The starting design was a nanobody whose three binding loops lay across the helices of an archaeal DUF86 domain-containing protein.

Target: MRINDKIEEVENYLSELLDILPNNFDEYKEIKTKAACERYFEKIIGAVIDLAFLIIKEKGMKIPEEDKEAFEILLAERIISEQLSERLKEAKGMRNLIAHQYGNIDDEIVFNSIKEELEKDVNGFIKNIKIFMKLK

Starting nanobody: QVQLQESGGGLVQAGGSLRLSCAASGNTDSIFRLGWYRQAPGKEREFVAAITWSGIPKYADSVKGRFTISRDNAKNTVYLQMNSLKPEDTAVYYCASSSRRYWGQGTQVTVSS

All structures and binding changes described here were computed, not observed. Residues are numbered sequentially along each chain, without an antibody scheme.

CDR1 set Phe32 among target residues including Leu14 and Leu18. CDR2 reached target Glu11, Lys127 and Lys130, while CDR3 lay near target Leu18 and Glu116. Each mutant was made from the best design so far, called the working design, and compared with it.

## F32L

Binder Phe32 packed against target Glu11, Leu14, Ser15, Leu18, Glu119 and Asn123. F32L appeared to leave predicted affinity far lower. No reliable pose emerged, perhaps because the smaller leucine underfilled the site in this setting.

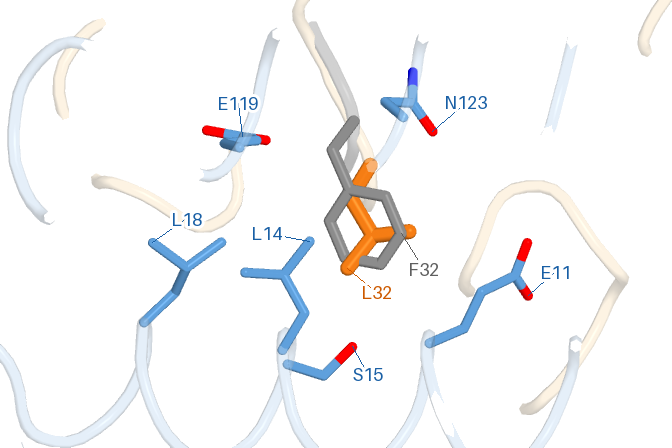
F32L near target Leu14 and Leu18, with the old side chain gray, the new one orange and target residues blue. Throughout, dashed lines are the polar contacts of just the one model drawn; the text follows the consensus of the predictions, so the two can differ.

## F32Y/R33S/T52D/K58F

Besides Phe32, this mutant changed binder Arg33 and Lys58, both salt-bridged to target Asp19, and Thr52, hydrogen-bonded to target Glu11. Predicted binding was much lower, with no dependable pose. Removing two positive charges and adding a negative one may have suited this acidic surface poorly.

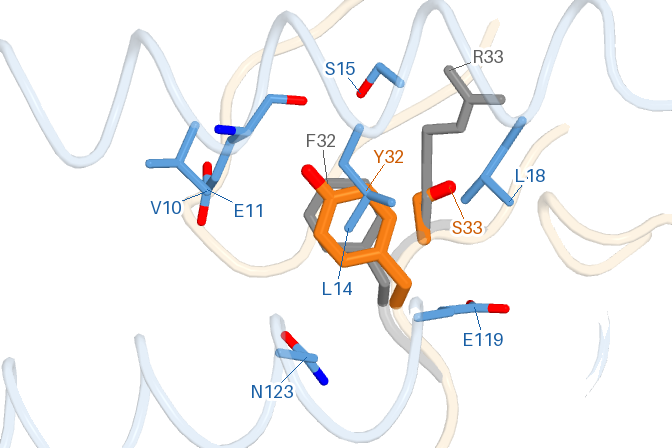
F32Y and R33S overlaid on the earlier pose, near target Leu14, Ser15 and Leu18.

## D29L/S30G/F32K/S98T

Binder Asp29 made a backbone hydrogen bond to target Asn123, Ser30 touched target Lys120, and Phe32 and Ser98 met target Leu18. Together, the replacements severely impaired modelled binding. The pose became uncertain. Burying lysine among leucines was one plausible cost, though it was not tested alone.

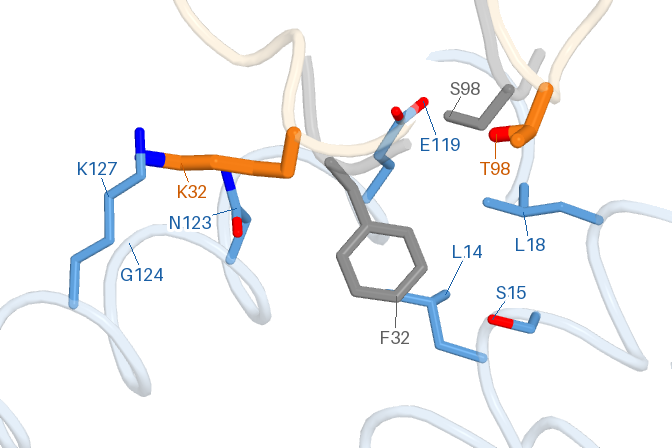
F32K and S98T overlaid on the earlier pose, near target Leu14, Leu18 and Glu119.

## S30R

Binder Ser30, resting against target Lys120, was altered to arginine. The predicted grip was greatly loosened, and no convincing placement was found. A long, positive side chain may have crowded or repelled that lysine.

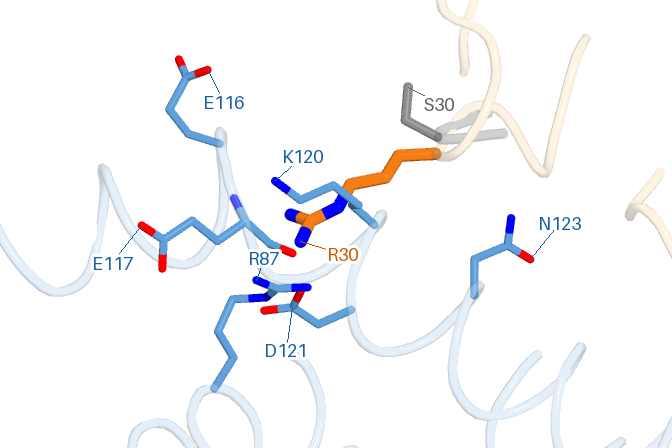
S30R overlaid on the earlier pose, near target Glu117, Lys120 and Asp121.

## I56F

Binder Ile56, in CDR2, touched only target Glu11. Relative to the working design, I56F seemed to favor complex formation in the model. The ring spread across target Ile7, Glu8 and Glu11, probably covering more of the helix's nonpolar surface. Binder Thr52 and Trp53 also gained packing, although Ser30 left target Lys120. This mutant became the working design.

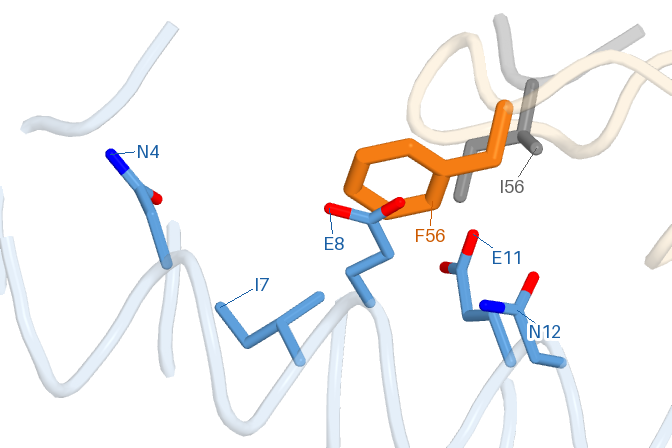
I56F beside target Ile7, Glu8 and Glu11.

## D29F/S30L/W53L/S99A

Binder Asp29 bonded to target Asn123, Trp53 lay against target Lys127 and Lys130, and Ser30 and Ser99 grazed target Glu119. The mutant was expected to bind far less tightly than the working design. It had no trustworthy pose. Losing the ring that lay along the lysines may have contributed.

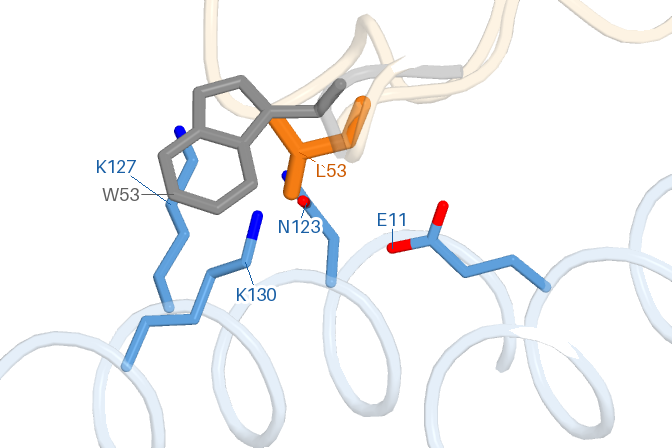
W53L near target Lys127 and Lys130.

## F56T

Binder Phe56 covered target Ile7, Glu8 and Glu11. F56T appeared to lower predicted affinity sharply, leaving the pose unresolved. Small, polar threonine presumably could not span the same patch.

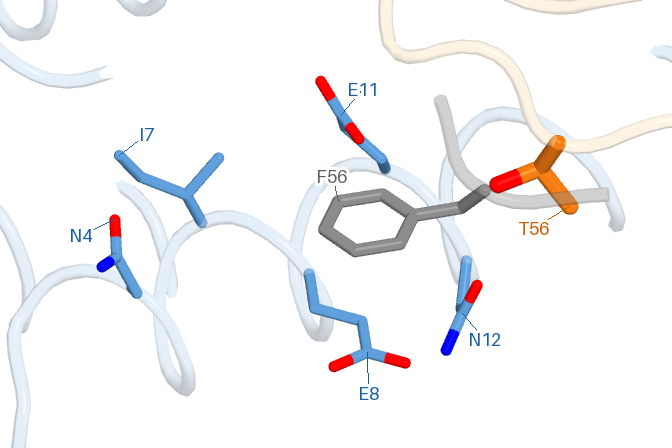
F56T near target Ile7, Glu8 and Glu11.

## S54Y

Binder Ser54 hydrogen-bonded to target Glu11 and Lys130. For S54Y, computed binding was much lower. No credible complex formed, suggesting that tyrosine was too bulky to place its hydroxyl where serine's had been.

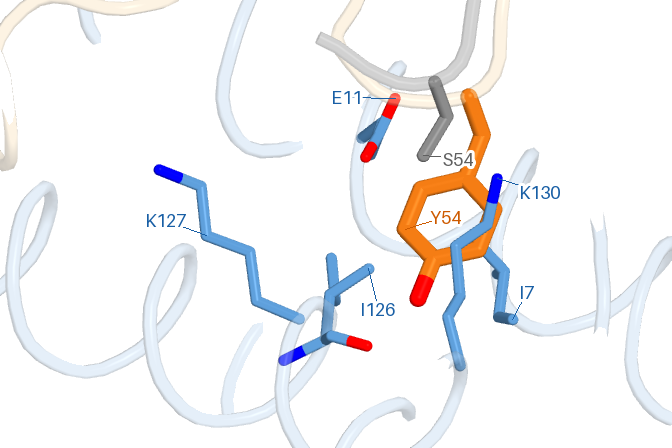
S54Y overlaid on the earlier pose, near target Glu11 and Lys130.

## S30N/F32L/R33E/W53Y

Binder Ser30 skimmed target Glu119 and Asn123, and Phe32 occupied the site by target Leu14. Arg33 paired with target Asp19, and Trp53 lay on target Lys127 and Lys130. In combination, the replacements improved predicted binding and were carried forward.

Asn30 touched target Lys120, Leu32 held the site with fewer partners, and Tyr53 retained target Lys127. Glu33 hydrogen-bonded to target Ser15 but sat close to the like-charged Asp19. Binder Arg100 gained a salt bridge to that aspartate, possibly compensating. No single replacement could be credited, and since F32L alone had fared badly, its effect apparently depended on its surroundings.

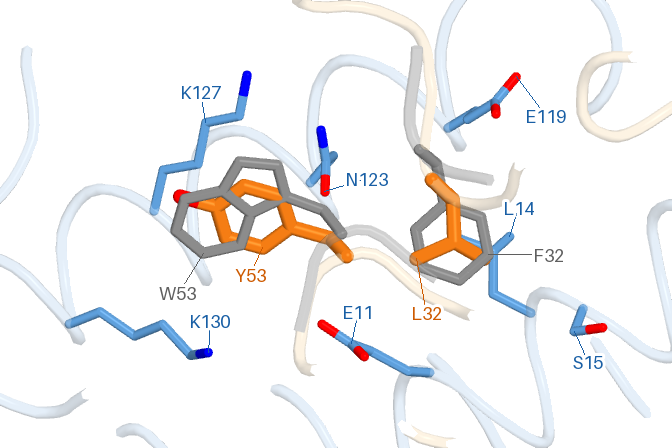
F32L and W53Y near target Leu14, Glu119 and Lys127.

## R100E

Binder Arg100, which held target Asp19 by a salt bridge and a bond to its backbone, was changed to glutamate. The modelled grip was drastically loosened, and no firm pose remained. Charge reversal probably turned attraction into repulsion.

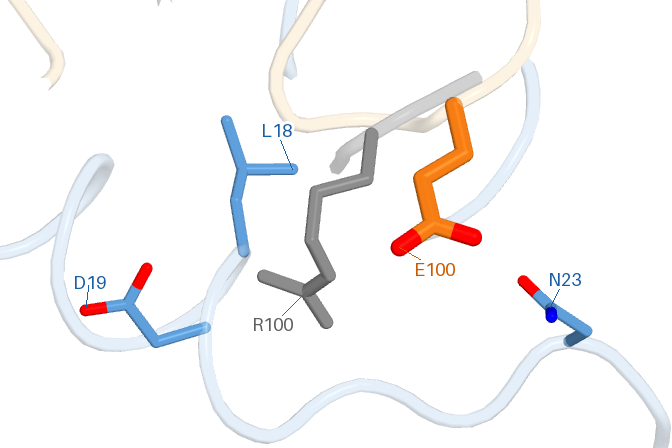
R100E near target Leu18 and Asp19.

## S99G

Binder Ser99, in CDR3, now packed against target Leu18. S99G was predicted to favor complex formation and joined the working design. Glycine only brushed target Leu18 and Asp19, so contacts did not explain the gain. Its backbone freedom may have let the loop settle more comfortably.

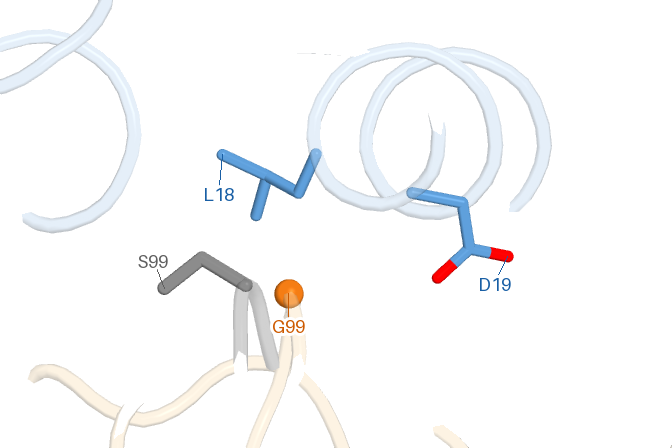
S99G beside target Leu18 and Asp19.

## D29T

Binder Asp29 made only glancing contact with target Lys127. The D29T mutant was expected to bind less tightly than the working design. Thr29 found no steady partner. Binder Ile31 and Glu33 gained packing, but Asn30 lost target Lys120 and Leu32 lost target Glu11 and Leu14. Aspartate may therefore have helped position CDR1.

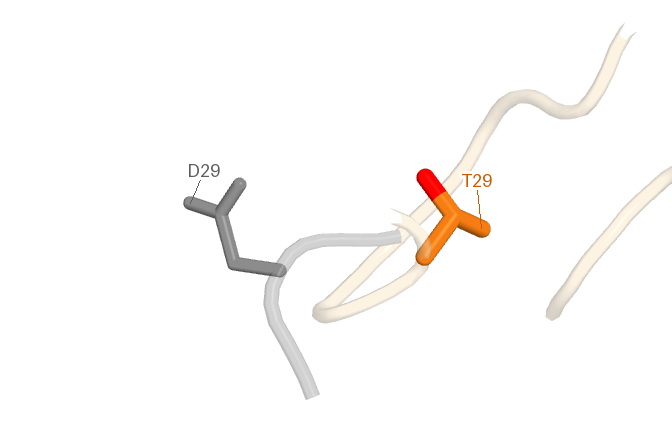
D29T with the old binder overlaid on the new pose and no target residue near enough to draw.

## Y53K/F56M/S98I/G99P

Binder Tyr53 touched target Lys127, Phe56 covered the patch by target Ile7, Ser98 bonded to target Glu119, and Gly99 grazed target Leu18. The combination appeared to leave predicted affinity far lower, without a reliable pose. Losing two rings and a hydrogen bond, or stiffening CDR3, could each have contributed.

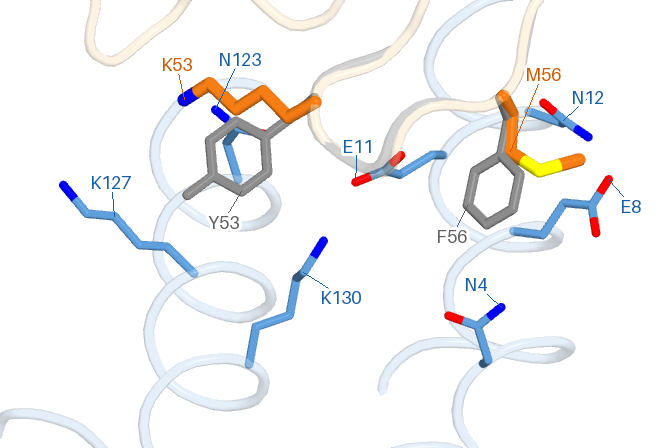
F56M and Y53K overlaid on the earlier pose, near target Glu8, Glu11 and Lys127.

## F56I

This replacement restored the original isoleucine where binder Phe56 lay across target Ile7, Glu8 and Glu11. Computed binding was much lower. Ile56 reached only Glu8, although binder Tyr53 picked up target Lys130. Hydrophobicity alone seemed insufficient here without the ring's breadth.

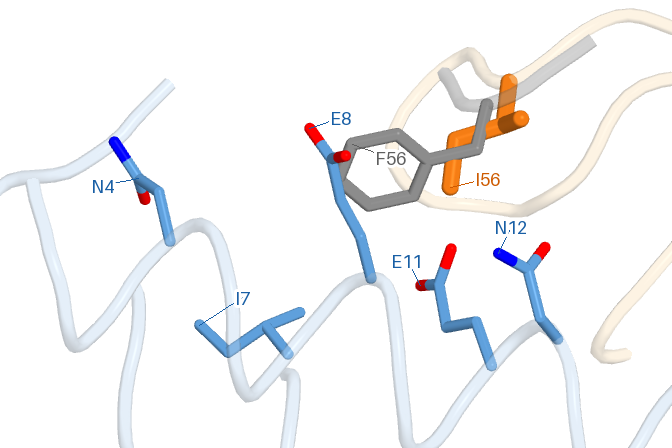
F56I beside target Ile7, Glu8 and Glu11.

## L32H

Binder Leu32 packed against target Glu11, Leu14, Ser15 and Glu119. When introduced, L32H badly impaired predicted binding, and the binder could not be placed with confidence. Histidine's polar ring was probably costly to bury beside Leu14.

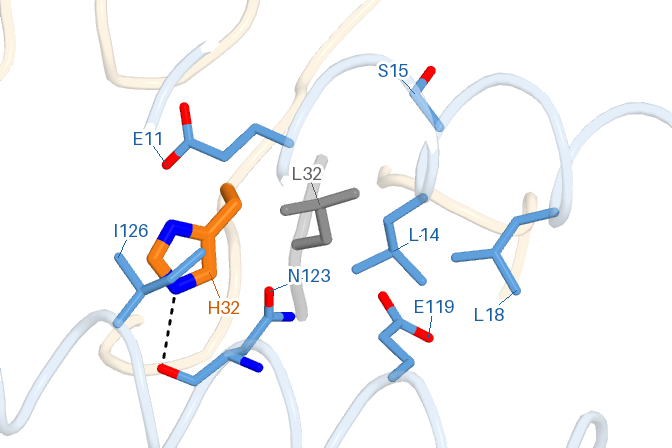
L32H near target Leu14, Leu18 and Glu119.

## L32I

Binder Leu32, in that same site, was altered to isoleucine. The modelled grip stayed about as it was. Ile32 traded target Ser15 for Asn123 and kept the backbone hydrogen bond to target Glu119, while binder Phe56 lost target Glu11. Similar size and hydrophobicity likely made the two interchangeable, and leucine was retained.

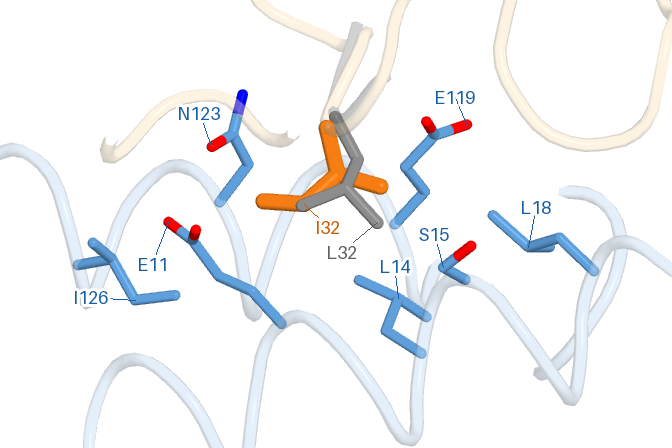
L32I among target Leu14, Glu119 and Asn123.

## T52L

Binder Thr52 both packed against and hydrogen-bonded to target Glu11. T52L seemed to leave predicted complex formation roughly unaffected. Leu52 packed on target Glu11 and Asn12, and binder Tyr53 gained a backbone hydrogen bond to Glu11. These gains may have offset the lost hydroxyl and the broken salt bridge between binder Lys58 and target Asp19. Threonine stayed.

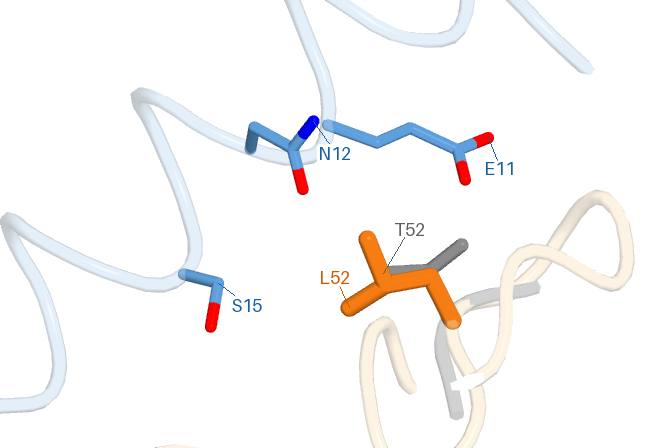
T52L beside target Glu11 and Asn12.

## The final design

The best design carried S30N/F32L/R33E/W53Y/I56F/S99G. It had a confidently modelled interface and was predicted to bind far better than the start.

Final nanobody: QVQLQESGGGLVQAGGSLRLSCAASGNTDNILELGWYRQAPGKEREFVAAITYSGFPKYADSVKGRFTISRDNAKNTVYLQMNSLKPEDTAVYYCASSGRRYWGQGTQVTVSS

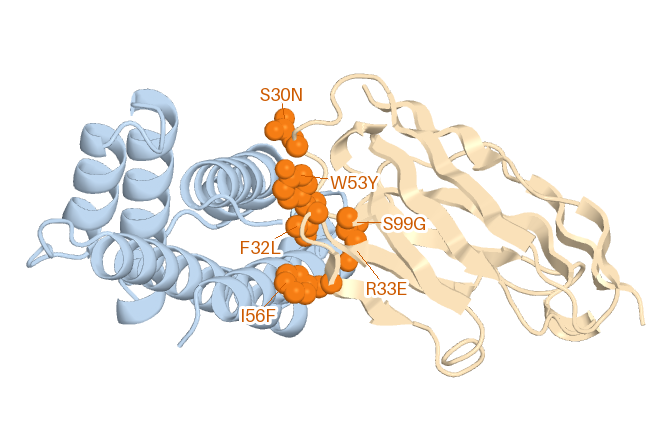
The final complex, with the target pale blue, the binder pale orange and side chains that differ from the start as orange spheres.

## What the target wanted

The predictions favored two hydrophobic anchors on the binder. Position 56 did best with phenylalanine across target Ile7, Glu8 and Glu11. Position 32 called for a nonpolar side chain against target Leu14: leucine or isoleucine in the final setting, although phenylalanine beat leucine in the starting one.

Around these, the model favored a small hydrogen-bonding Ser54 between target Glu11 and Lys130, and a positive Arg100 against target Asp19. Binder Lys58 also paired with Asp19, and Ser98 bonded to target Glu119. Glycine was preferred at 99 and aspartate at 29, perhaps for loop shape. Position 52 accepted threonine or leucine. An aromatic ring at 53 lay against target Lys127 in every working design, but was never tested alone.

The predictions argued against arginine at 30, a polar ring at 32, bulk at 54, smaller side chains at 56 and a negative charge at 100.